Side-chain replacements in an antibody Fv against TusB

The target was the sulfurtransferase complex subunit TusB from Simiduia: MTTLHIVSKSLANADVQIALVTAQKKDAIVLIGDAVYALFDKSTIETKAKIFALSPDLNARGLDISTDTIQTIVELVDYAGFVKLTESHHPIVSWY

The starting Fv, numbered sequentially along each chain, was: VH: QVQLQESGPGLVKPSETLSLTCTVSGYSISGYFDWNWIRQPFGKGLEWMGYIDDDDETVFNPSLKNRVTISRDTSKNQFSLKLSSVTAADTAVYYCARDQAGQQFDYWGQGTTVTVSS VL: DIQMTQSPSSLSASVGDRVTITCRASQDIRDFLNWYQQKPGKAPKLLIYYTSMLQSGVPSRFSGSGSGTDYTFTISSLQPEDIATYFCQQTYDDTYTFGGGTKLEIK

All structures and effects on binding were computed predictions, not measurements.

1. Heavy Asp55Arg/light Phe32Ile/light Leu54Phe was a far poorer predicted binder than the starting design, which remained the running best. Heavy Asp55 had formed a salt bridge with target Lys48, light Phe32 had packed against target Thr2 and Lys26, and light Leu54 had grazed target Glu75. The variant could not be placed reliably. Arginine might repel that Lys48, but no single replacement could be blamed.

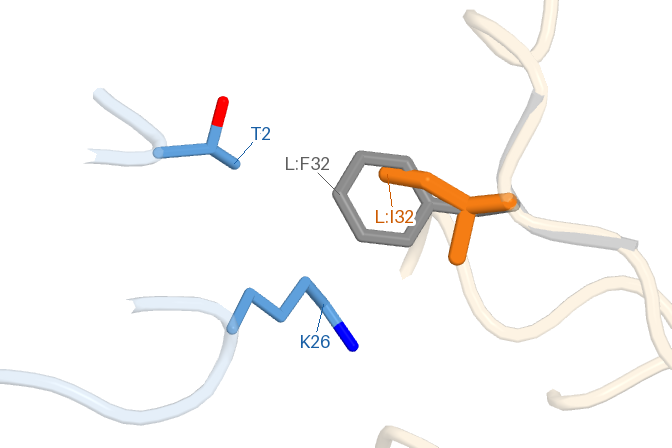
Light Phe32Ile overlaid on the earlier pose near target Thr2 and Lys26, with the old side chain gray, the new one orange and target residues blue. Dashes in these pictures mark polar contacts in a single prediction; the discussion ignores those that don't recur across predictions.

2. Heavy Gly31Ile, in CDR-H1, was predicted to be neutral and was dropped. Neither residue touched the target consistently. Nearby gains and losses may have cancelled: heavy Asp53 gained a salt bridge with target Lys25, for example, while heavy Tyr27 left target Ile73.

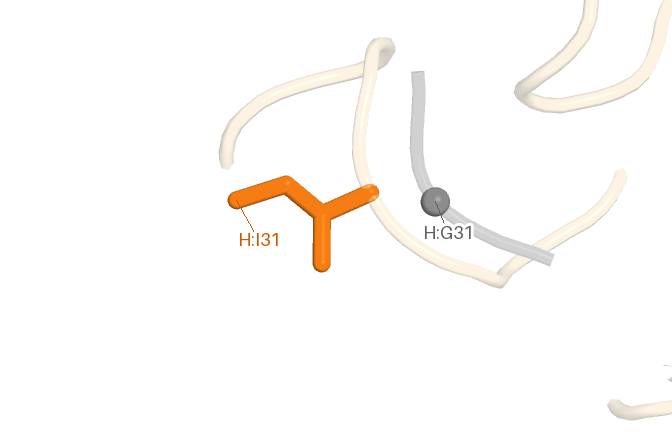
Heavy Gly31Ile, with no target residue close enough to draw.

3. Light Phe32Tyr, in CDR-L1, left predicted binding about the same and was not kept. The ring still lay against target Lys26 but lost target Thr2, and its added hydroxyl found no hydrogen-bond partner on the target.

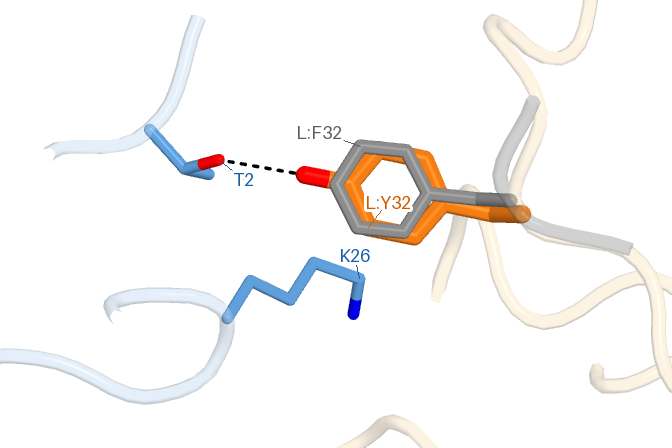
Light Phe32Tyr with target Thr2 and Lys26.

4. Heavy Tyr32Phe was also predicted to be neutral, so tyrosine stayed. Both CDR-H1 rings packed against target Glu46, Thr47 and Lys48, suggesting that the hydroxyl contributed little.

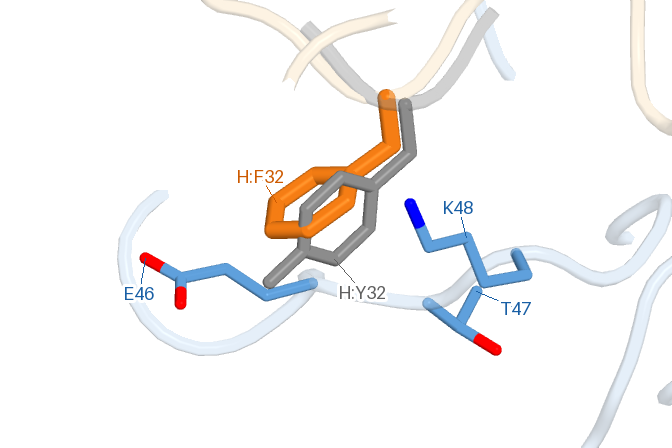
Heavy Tyr32Phe with target Glu46, Thr47 and Lys48.

5. Heavy Tyr51Phe, in CDR-H2, made little difference to predicted binding and was set aside. Removing the hydroxyl cost a hydrogen bond to target Lys25. That bond seemed dispensable, perhaps because heavy Asp34 already offered the lysine a charged partner.

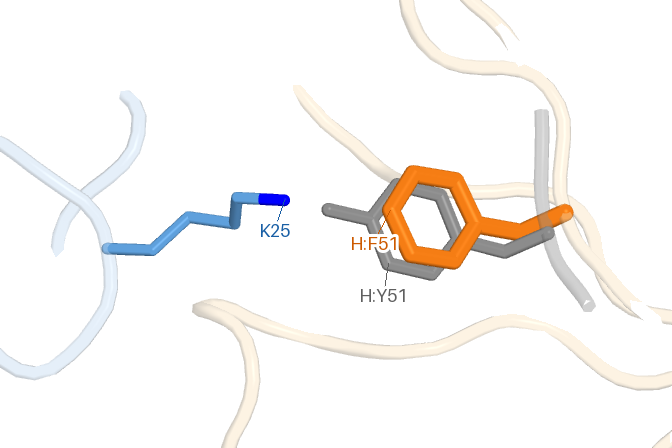
Heavy Tyr51Phe with target Lys25.

6. Light Gln55Lys was predicted to boost binding and became the running best. In CDR-L2, glutamine had only brushed target Glu75, whereas lysine packed against it and formed a salt bridge. This pairing apparently outweighed the cost of bringing a positive charge near target Lys50.

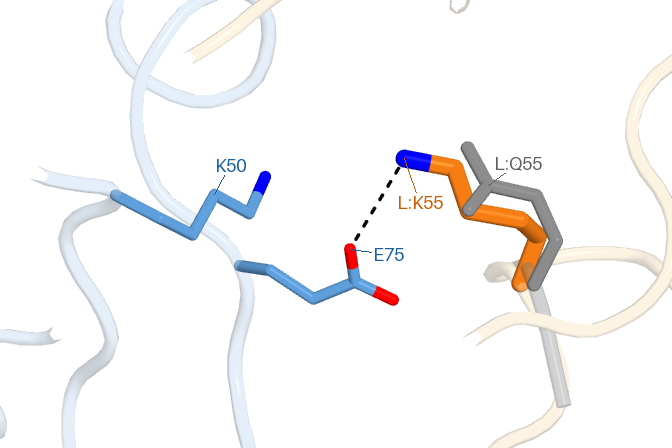
Light Gln55Lys with target Lys50 and Glu75.

7. Heavy Ala101Glu was predicted to be strongly deleterious and was rejected. This CDR-H3 alanine had nestled against target Ala49 and Lys50, its backbone hydrogen-bonded to that of target Lys26. The variant yielded no trustworthy pose. Glutamate was probably too large or too costly to bury here, despite the neighboring lysines.

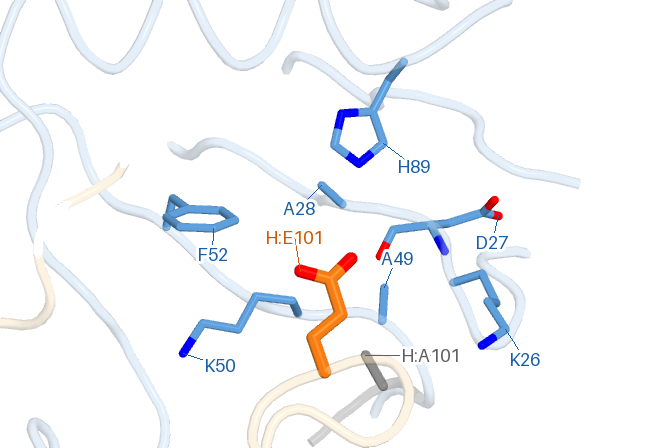
Heavy Ala101Glu overlaid on the earlier pose, among target residues including Lys26, Asp27, Ala49 and Lys50.

8. Heavy Tyr51Asp/heavy Asp55Gln/light Lys55Ser was predicted to bind more weakly than the running best and was discarded. It lost, respectively, the hydrogen bond to target Lys25 and the salt bridges to target Lys48 and Glu75. Since variant 5 had tolerated losing that hydrogen bond, the salt bridges were likelier culprits, although the effects were not separated.

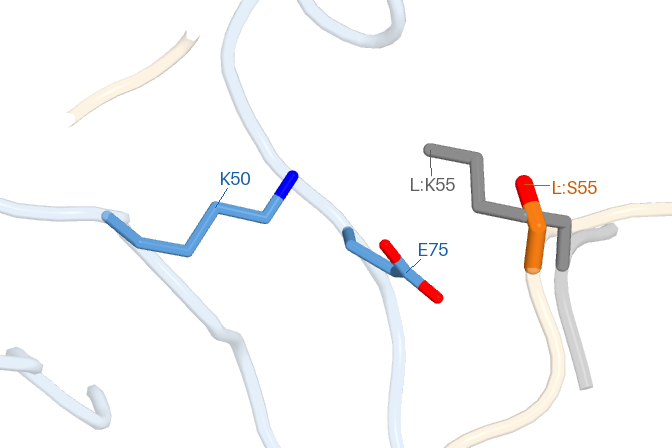
Light Lys55Ser with target Lys50 and Glu75.

9. Heavy Gly102Leu was a much poorer predicted binder and went no further. The glycine backbone had hydrogen-bonded to target Lys26; leucine merely skimmed target Phe52. Heavy Gln100 and Ala101 also lost their bonds to the target backbone, suggesting that the added bulk had unseated CDR-H3. New bonds from light Ser56 to target Glu75 did not compensate.

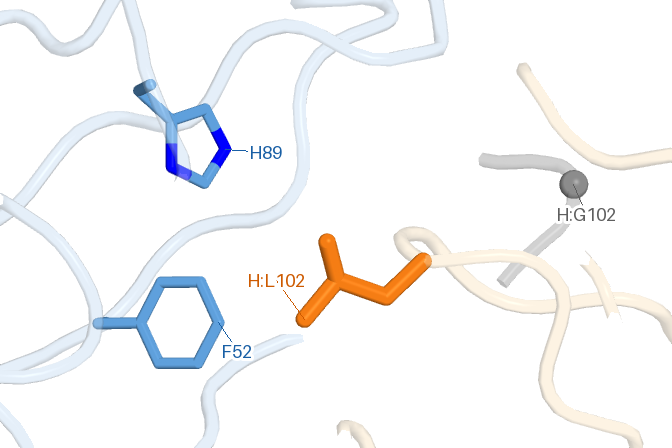
Heavy Gly102Leu near target Phe52 and His89, with the old binder overlaid on the new pose.

10. Heavy Gln100Asp was predicted to bind more tightly and joined light Lys55 in the running best. Glutamine had hydrogen-bonded to target Lys50 and the backbone of target Ile73. Aspartate gave up the backbone bond but still packed against the lysine, now with a salt bridge, so charge complementarity plausibly helped. Heavy Gln104 also gained a hydrogen bond to target Glu75, and light Asp94 a salt bridge with target Lys25.

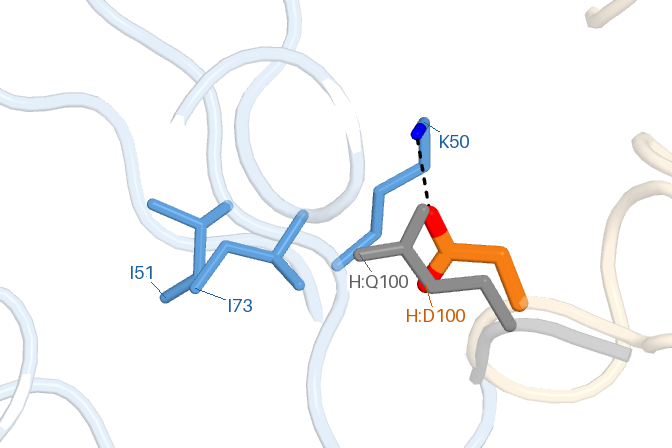
Heavy Gln100Asp with target Lys50, Ile51 and Ile73.

11. Light Phe32Trp was predicted to be neutral, leaving the running best unchanged. Phenylalanine by then packed only against target Thr2, and the larger ring traded this for target Lys26. Contacts elsewhere shifted in both directions, including the loss of the bond between heavy Gln104 and target Glu75.

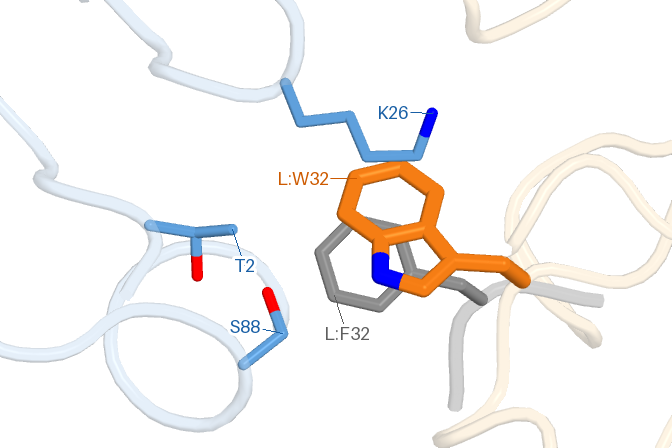
Light Phe32Trp with target Thr2, Lys26 and Ser88.

12. Heavy Tyr32Arg neither boosted nor diminished predicted binding appreciably and was not adopted. Tyrosine had rested on target residues 46 to 48, whereas the long arginine packed against target Thr47 and Ile51 and hydrogen-bonded to the backbones of target Ala49 and Ile73. Losses elsewhere, including the salt bridge from light Asp94 to target Lys25, may have offset these bonds.

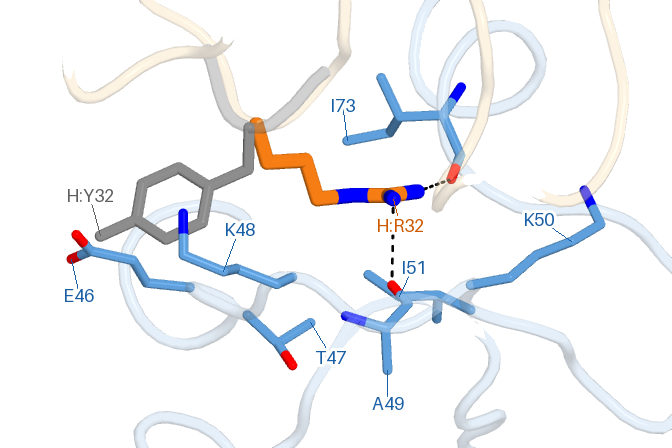
Heavy Tyr32Arg with target residues including Thr47, Ala49, Ile51 and Ile73.

13. Heavy Tyr32Arg/heavy Gln103Val/light Phe32Trp was a better predicted binder, and all three replacements entered the running best. Arginine repeated its contacts from variant 12. Heavy Gln103 had hydrogen-bonded to the backbones of target Lys26 and Asp27; the nonpolar valine instead packed against target Lys50. Tryptophan now touched target Thr2, Lys26 and His89 and hydrogen-bonded to the backbone of target Ser88. Arginine and tryptophan had each been neutral alone, but valine was never tested alone, so the gain could have come from it or from the combination.

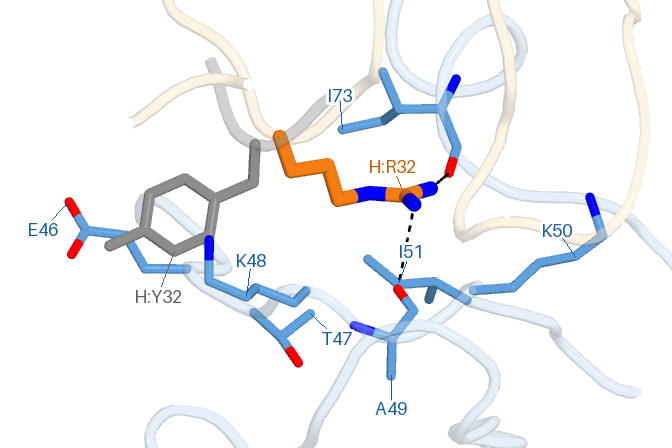
Heavy Tyr32Arg in the triple variant, with target residues including Thr47, Ala49, Ile51 and Ile73.

14. Heavy Gln104His, in CDR-H3, left predicted binding essentially unchanged, and glutamine was retained. A hydrogen bond to target Glu75 gave way to packing and a hydrogen bond with target Lys50, apparently an even exchange.

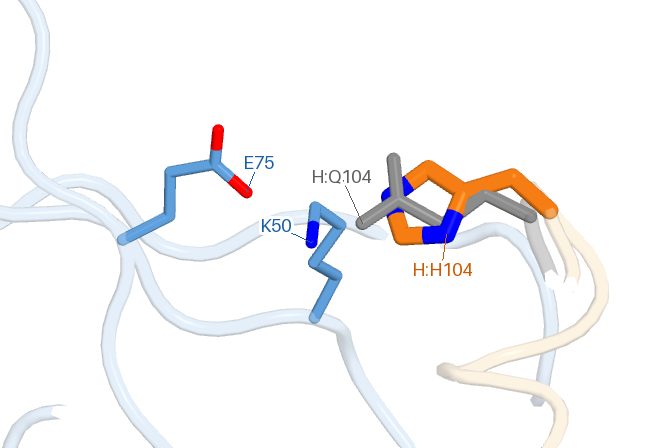
Heavy Gln104His with target Lys50 and Glu75.

15. Light Ser52Tyr, in CDR-L2, was predicted to diminish binding and was rejected. Tyrosine packed against helical target Lys84, which serine had scarcely reached, but light Trp32 lost its bond to the backbone of target Ser88. The bulky ring may have nudged the light chain out of position.

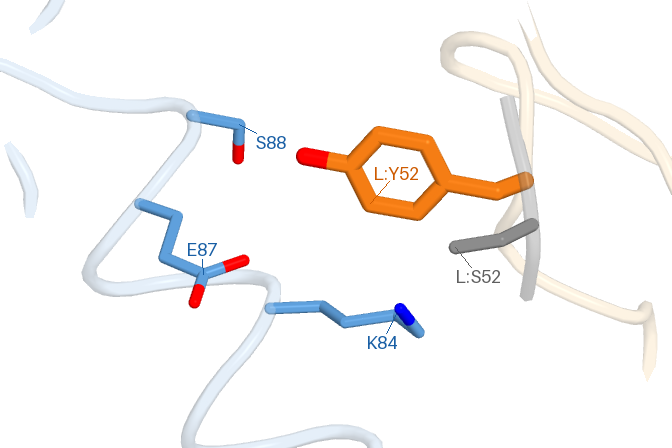
Light Ser52Tyr with target Lys84, Glu87 and Ser88.

16. Heavy Gly31Ile, now on the updated running best, was again predicted to be neutral and was left out. Isoleucine packed against target Thr44, where glycine had made no lasting contact, but this peripheral touch seemed to add little.

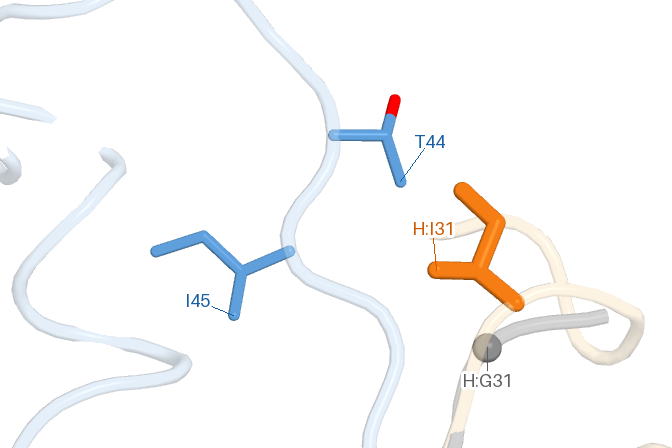
Heavy Gly31Ile with target Thr44 and Ile45.

The overall best was variant 13, a far better predicted binder than the start, carrying heavy Tyr32Arg/Gln100Asp/Gln103Val and light Phe32Trp/Gln55Lys: VH: QVQLQESGPGLVKPSETLSLTCTVSGYSISGRFDWNWIRQPFGKGLEWMGYIDDDDETVFNPSLKNRVTISRDTSKNQFSLKLSSVTAADTAVYYCARDDAGVQFDYWGQGTTVTVSS VL: DIQMTQSPSSLSASVGDRVTITCRASQDIRDWLNWYQQKPGKAPKLLIYYTSMLKSGVPSRFSGSGSGTDYTFTISSLQPEDIATYFCQQTYDDTYTFGGGTKLEIK

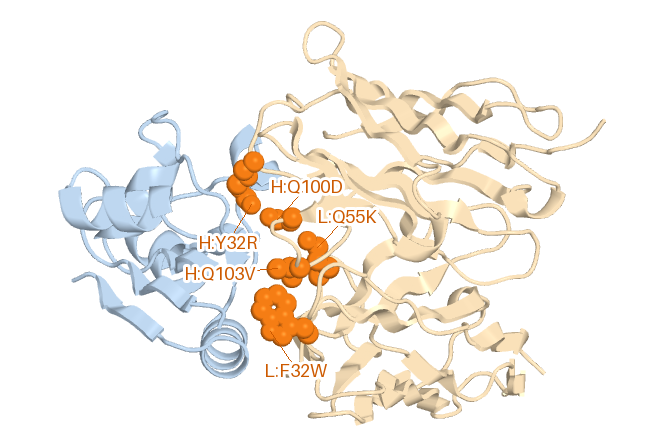
The final complex, with the target pale blue, the binder pale orange and side chains that differ from the start as orange spheres.

The predictions favored matching the target's charges, most clearly with aspartate at heavy 100 for target Lys50 and lysine at light 55 for target Glu75. Aspartates at heavy 54 and 55 paired with target Lys48, and those at heavy 34 and light 94 with target Lys25, though none was tested alone. They also favored small residues at heavy 101 and 102, whose backbones held target Lys26.

Around this center, heavy Arg32, heavy Val103 and light Trp32 were favored as a set, supplying packing and bonds to the target backbone. Untested aromatics completed the modelled interface: heavy Tyr27 and Phe33 on target Ile73, light Tyr49 on target Phe52 and Glu75, and light Tyr50 on target Leu85, Ser88 and His89. Heavy 31, 104 and the hydroxyl of heavy Tyr51 tolerated the single changes tried. The predictions argued against bulk at heavy 101, heavy 102 or light 52 and, less directly, against removing salt bridges.